User: The target is a type II toxin-antitoxin system PemK/MazF family toxin from a Campylobacteraceae bacterium.

Target sequence: MKRIEQGDIYLVNFGRKYNSEIGKIRPAVIVQHDMLNRTLPHVRYKGVLVVPLTTDDVITEYKITVSKRENLHKDSFIIANWICTIDYTHILFEKGRLTKLRAQEIEELKKRICALM

Starting nanobody, numbered sequentially: QVQLVETGGGSVQAGDSLTLSCAASERIDYFDALGWYRQVPGKEREPVAALEVYTDDTNYADSVEGRFTISRDNAKNTMYLRMSSLKPEDTAVYYCAAIDPASFSSDPDYWGQGTQVTVSS

Folding the sequences together gives this model.
């Protein structure tokens, strides 16, 4: 089983496109704590908490900009309230990790996610 | 910076076949979708063929279905448009295009420079 870490950005299959929902292959950041990531081989239902990236510059206080870098070829946004759970098998590991958030970006994302609750 | 470069355009006779190539500076299997568009002077650029990268599902304009085939070669980072049974009305500038997986819309993010295809009677 391929190891994943908080802040990793992979291509993820979000399934069939649906009106006003994210439904296609998109880059997404793994947001769950690494303790949960380490337990994935040992749990039956392998849900992974992610936030997709988008080039849509939505006006919101929950936006984090991720400049293009490594294999992420477009300046992108993480919109914290688009957080969702996907099945581990929907992560496209064969296409490689695109990049990883820097520590300060992870901390900012966590603040934005917590602000939703 | 992602770049797309078309080759293979030219002049041919009606009924002939021609294959266009589009080399990408990024892995062809990185993109969400690949496509070919064409433009006749004075008209809007129109979609011709599209390929969804993950599923390999293809879609074609009605005017070219059964005659044109979009394909890709991941090892060469290249997409293709195989055009057969060409007609004078297929004369246009052909553009390859790609959609970044981060893109919100279905509009292409990356475009080639275009290559002329001319089909004589």
């Amino acid at each position: 089983m391929k190891r994943i870490e908080q802040g990793d950005i992979y291509l993820v299959n979000f399934g069939r496109k649906y009106n006003s929902e994210i439904g296609k292959i998109r880059p997404a950041v793994i947001v769950q704590h690494d303790m949960l990531n380490r337990t994935l081989p040992h749990v039956r239902y392998k849900g992974v908490l992610v936030v997709p990236l988008t080039t849509d510059d939505v006006i919101t206080e929950y936006k984090i900009t991720v400049s293009k870098r490594e294999n992420l070829h477009k300046d992108s946004f993480i919109i914290a309230n688009w957080i969702c759970t996907i099945d581990y098998t929907h992560i496209l590991f064969e296409k490689g990790r695109l990049t990883k958030l820097r520590a300060q970006e992870i901390e900012e994302l966590k603040k934005r996610i917590c602000a939703l609750m | 910076q992602v770049q797309l470069v078309e080759t293979g355009g030219g002049s041919v006779q009606a009924g002939d076949s021609l294959t266009l190539s589009c080399a990408a500076s990024e892995r062809i299997d990185y993109f969400d979708a690949l496509g070919w568009y064409r433009q006749v002077p004075g008209k809007e650029r129109e979609p011709v063929a599209a390929l969804e990268v993950y599923t390999d599902d293809t879609n074609y304009a009605d005017s070219v279905e059964g005659r044109f085939t979009i394909s890709r070669d991941n090892a060469k980072n290249t997409m293709y448009l195989r055009m057969s049974s060409l007609k004078p009305e297929d004369t246009a500038v052909y553009y390859c295009a790609a959609i970044d997986p981060a893109s919100f819309s279905s509009d292409p993010d990356y475009w080639g420079q275009g290559t002329q295809v001319t089909v004589s009677s």

Advisor: Every structure and binding outcome here is predicted by modeling, not measured.

User: In the binder's CDR3, A102 touches target P27 and shares a backbone hydrogen bond with T55, while F104 rests on target D56. Is A102H with F104K beneficial, detrimental or neutral?

Advisor: Detrimental, by prediction. No reliable pose emerges, though histidine may crowd the close backbone pairing. The starting design remains the reference, our best so far.

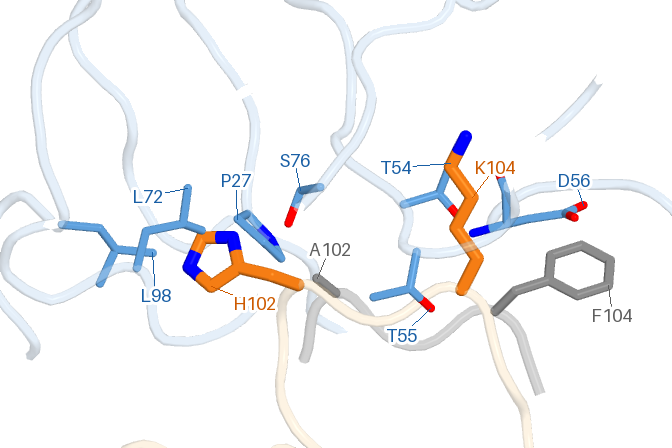
A102H and F104K overlaid on the reference pose near target P27, T55 and D56, with old side chains gray, new ones orange and target residues blue. Each close-up shows one of several predicted models, with close polar atoms joined by dashes; the description keeps to bonds found in a majority of the models.

User: Binder P101 lies against target L11 and P27. What's the verdict on P101Y with A102N?

Advisor: Unfavorable: weaker predicted binding. The placement is uncertain, and both residues may be too large here.

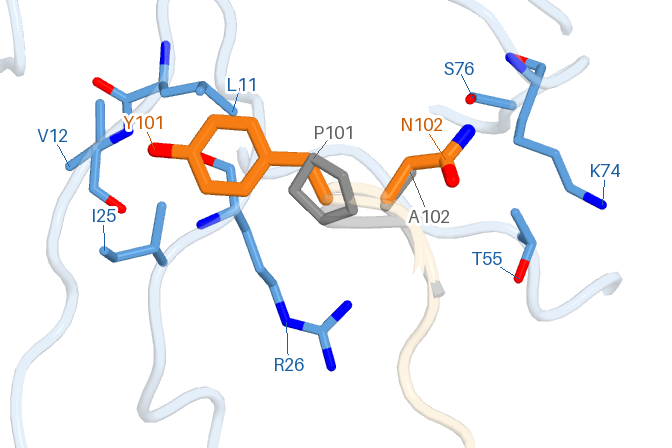
P101Y and A102N overlaid on the reference pose near target L11, I25 and T55.

User: In CDR1, binder R27 grazes target E94 and K95. Would R27D, P101I and F104S be an upgrade?

Advisor: Yes, a large predicted upgrade, and the new reference. I101 contacts target L11, I25 and P27, plausibly filling that hydrophobic patch better. S104 only brushes the target, and D27 makes no lasting contact. Binder D29 trades a hydrogen bond for a salt bridge with target K95. The substitutions share the credit.

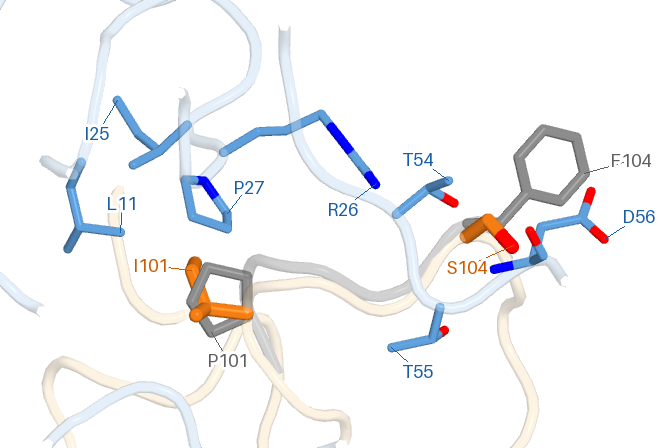
F104S and P101I beside target L11, I25, P27 and D56.

User: Binder E26 touches target H73. Binder D100 and D109 flank target K74, with D109 forming a salt bridge. How would you label E26S, D100G and D109P?

Advisor: Strongly detrimental in the model, with no dependable pose. Removing both acids beside the lysine is a likely cause.

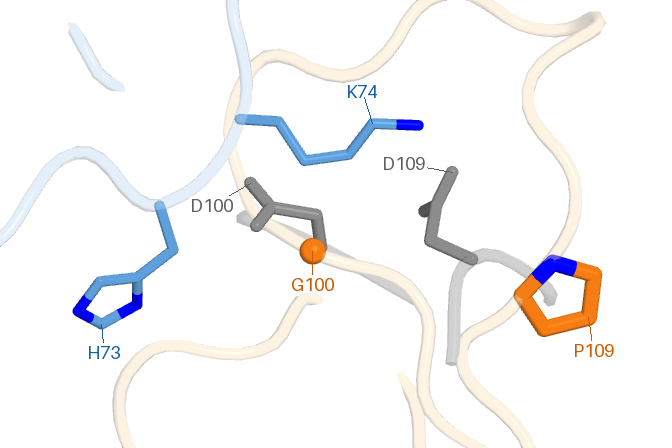
D109P and D100G overlaid on the reference pose near target H73 and K74.

User: Binder S104 skims target R26 and T54 through D56. Your verdict on S104Y with D109F?

Advisor: Unfavorable: much weaker predicted binding. The pose is unresolved, but phenylalanine cannot replace the charge pairing with target K74.

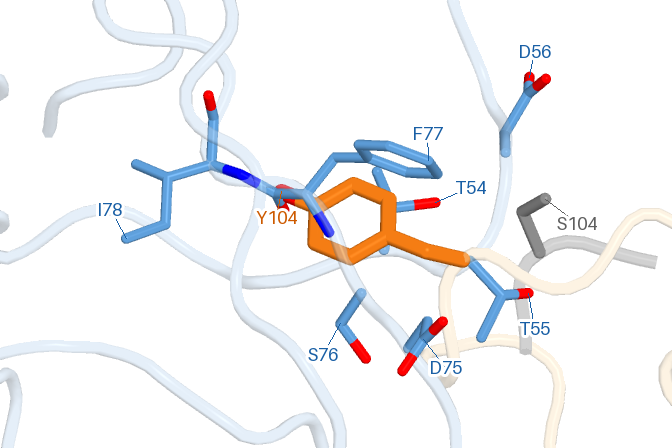
S104Y overlaid on the reference pose near target T54, T55 and D56.

User: Binder Y110 also leans on target K74. Suppose we swap in S104W and Y110N?

Advisor: A steep predicted downgrade, without a trustworthy pose. Tryptophan may crowd the target loop, and asparagine offers the lysine less surface.

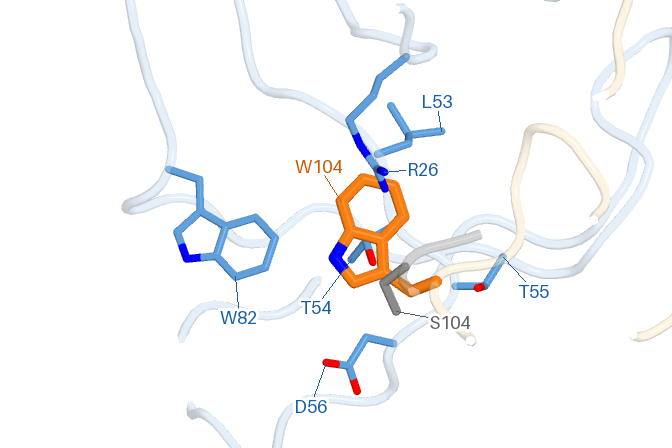
S104W overlaid on the reference pose near target R26, T55 and W82.

User: Binder Y30 touches target L11, N71, H73 and L98 and hydrogen-bonds to K95's backbone. Which label fits Y30F with D109E, at the K74 salt bridge?

Advisor: Strongly detrimental, as modeled. The pose shifts, leaving F30 barely reaching target R26 and D56. Binder E109, D100 and Y110 all lose target K74, suggesting that keeping the charge is not enough.

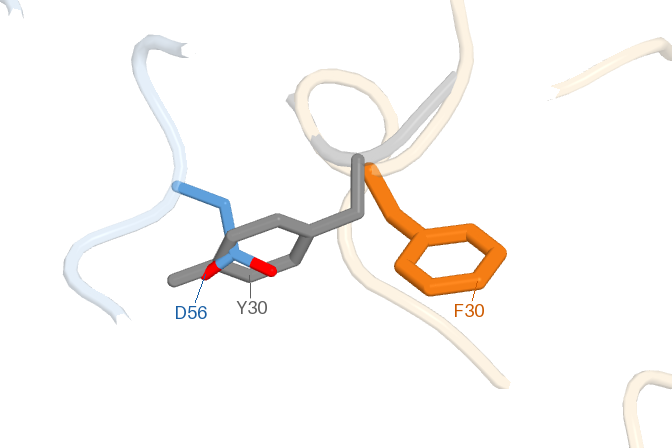
Y30F near target D56, with the old binder overlaid on the new pose.

User: Binder A102 and S103 both hydrogen-bond through their backbones to target R26. What's the verdict on Y30I, A102S and S103K?

Advisor: Unfavorable: far weaker predicted binding. The binder docks differently, with I30 on target D56, S102 on W82 and K103 grazing K24. Lysine may be unwelcome beside the target's positive K24 and R26.

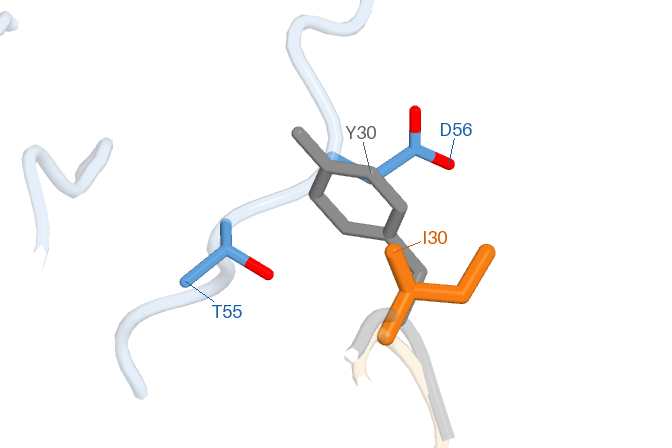
Y30I near target T55 and D56, with the old binder overlaid on the new pose.

User: Would E26T and Y30L, both replacing residues that touch target H73, be an upgrade?

Advisor: Yes, a predicted upgrade that becomes the reference. T26 adds a hydrogen bond to target H73, while L30 nestles against target N71 and L98. That bond and a compact hydrophobic fit may outweigh tyrosine's lost contacts.

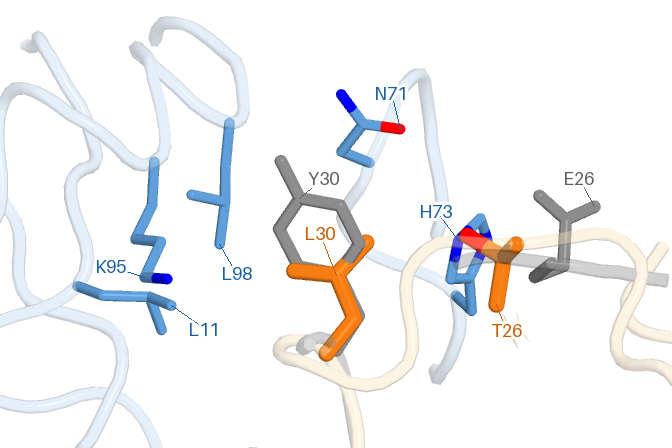
Y30L and E26T beside target N71, H73 and L98.

User: Binder D29 pairs with target K95, and L30 meets N71 and L98. Choose a label for D29Y with L30M.

Advisor: Detrimental, by prediction. Y29 still touches target K95 but forms no salt bridge, probably a real cost. M30 keeps target L98 and exchanges N71 for H73.

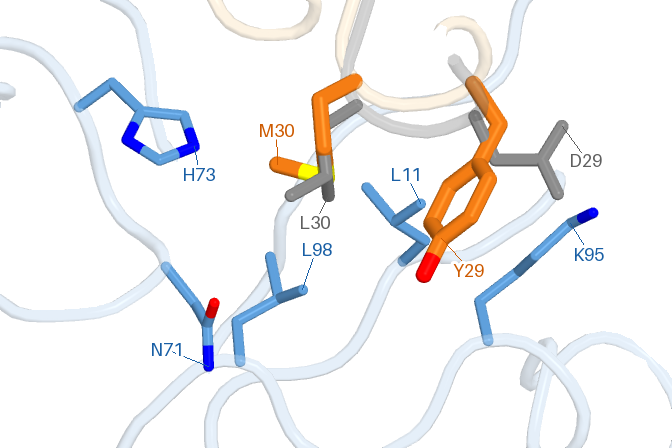
L30M and D29Y beside target H73, K95 and L98.

User: Binder S104 now hydrogen-bonds with target T55 and D56. What about D29W, S104N and Y110G?

Advisor: Unfavorable: much weaker predicted binding, and no convincing pose. Losing both the acid at target K95 and the ring at K74 could explain it.

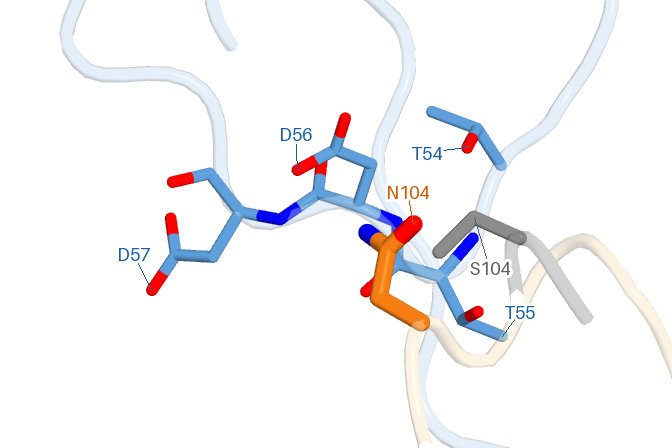
S104N overlaid on the reference pose near target T55 and D56.

User: Binder T26 holds target H73, I101 covers L11, I25 and P27, and D109 pairs with K74. Would T26S, I101V and D109T be an upgrade?

Advisor: No, a major predicted downgrade. The model cannot place the binder reliably. Two side chains shrink and a charge disappears, so several contacts may weaken together.

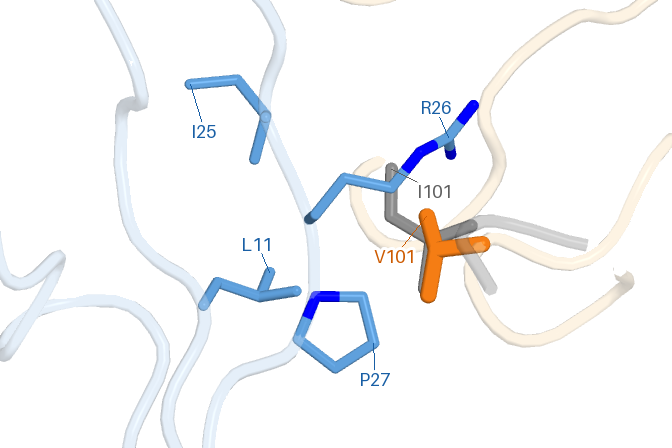
I101V overlaid on the reference pose near target L11, I25 and P27.

User: Binder D32 currently has no stable partner, and S103's backbone bonds to target R26. Your label for D32P with S103D?

Advisor: Strongly detrimental in the prediction. With no credible pose, the contacts cannot explain it, although proline might distort CDR1.

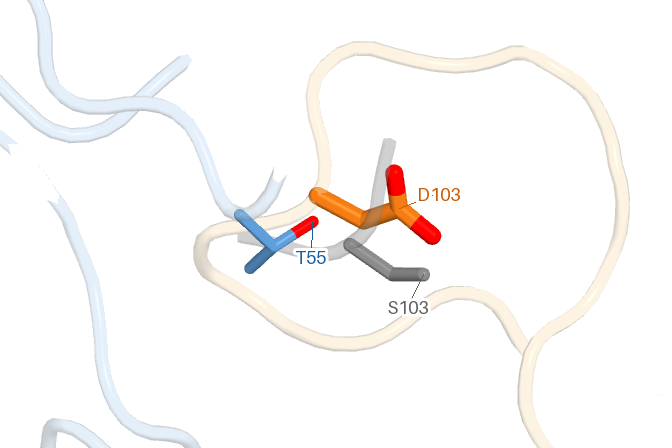
S103D near target T55.

User: What's the verdict on D32K, at that unpaired position, with S104F beside target T55 and D56?

Advisor: Unfavorable: weaker predicted binding. F104 finds target R26, T54 and W82, but K32 brings positive charge near target R26, and binder D100 loses target K74. Repulsion may offset the added packing.

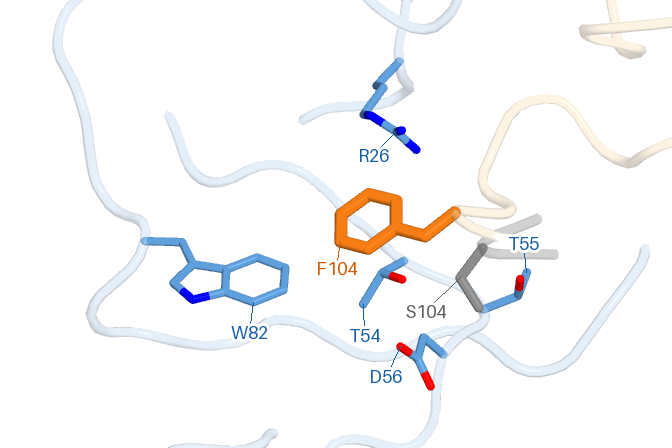
S104F beside target R26, T54 and W82.

User: Binder D27 has no steady contact, while D29 bridges to target K95. Suppose we swap in D27R and D29E?

Advisor: An upgrade in the model, and the new reference. The restored R27 hydrogen-bonds to target K95's backbone, while E29 keeps the salt bridge. Holding that residue in two ways plausibly helps.

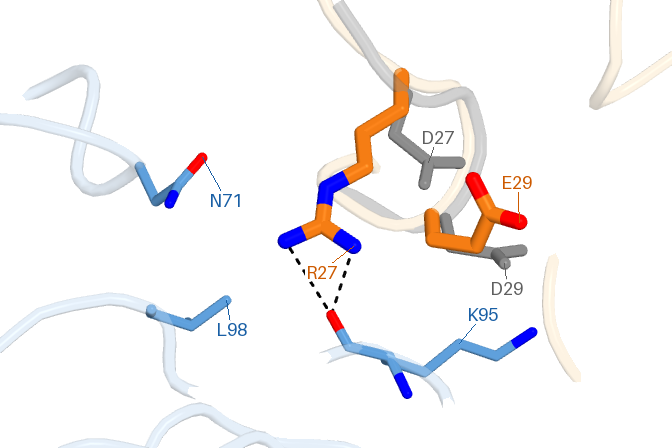
D29E and D27R beside target N71, K95 and L98.

User: With binder R27 bonded to target K95 and S103 to target R26, how would you label R27Q plus S103W?

Advisor: Strongly detrimental, as computed. No pose is well supported, but tryptophan may not fit where serine approaches so closely.

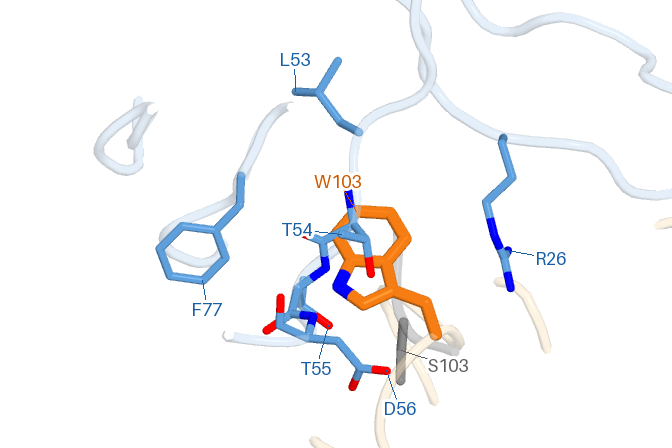
S103W overlaid on the reference pose near target R26, L53 and T55.

User: Binder E29 pairs with target K95, and D32 now bridges to target K24 and R26. Your verdict on E29I with D32L?

Advisor: Unfavorable: far weaker predicted binding. I29 still touches target K95 and L32 grazes I25 and R26, but their salt bridges vanish, the likeliest cause. Binder I101 and S104 also lose hydrogen bonds.

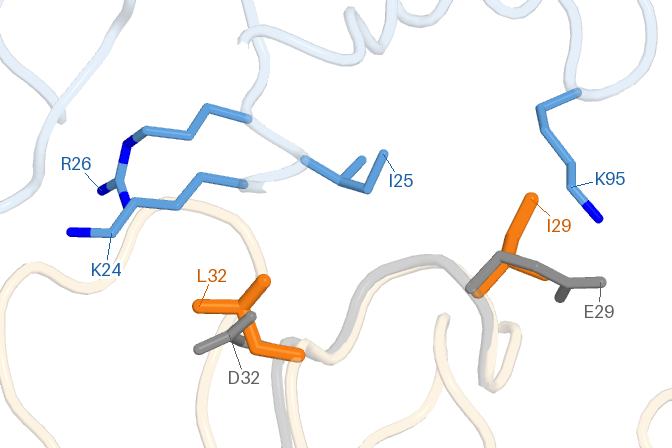
E29I and D32L beside target K24, R26 and K95.

User: Which design is best overall?

Advisor: The reference carrying E26T, D29E, Y30L, P101I and F104S, with R27 restored. It has a confident modeled interface and is predicted to bind far better than the start.

Its sequence: QVQLVETGGGSVQAGDSLTLSCAASTRIELFDALGWYRQVPGKEREPVAALEVYTDDTNYADSVEGRFTISRDNAKNTMYLRMSSLKPEDTAVYYCAAIDIASSSSDPDYWGQGTQVTVSS

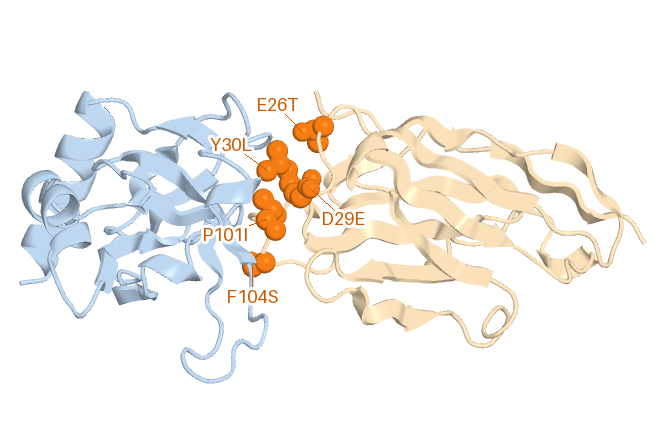
The final complex, with the target pale blue, the binder pale orange and side chains differing from the start as orange spheres.

User: What does this target want from a binder?

Advisor: The predictions favor acids facing its basic residues: binder E29 at target K95, D32 at K24 and R26, and D109 at K74, supported by binder D100 and Y110. They favor aliphatic packing, with binder I101 on target L11, I25 and P27, and binder L30 on target L98. Small residues at binder 102 to 104 suit hydrogen bonding to target R26, T55 and D56, while binder T26 and R27 bond to target H73 and K95's backbone.

They argue against bulk at binder 102 to 104, positive charge near target R26, and removing those acids. Even the conservative pair Y30F and D109E fares poorly. Since every variant combines substitutions, each single-position preference remains an inference.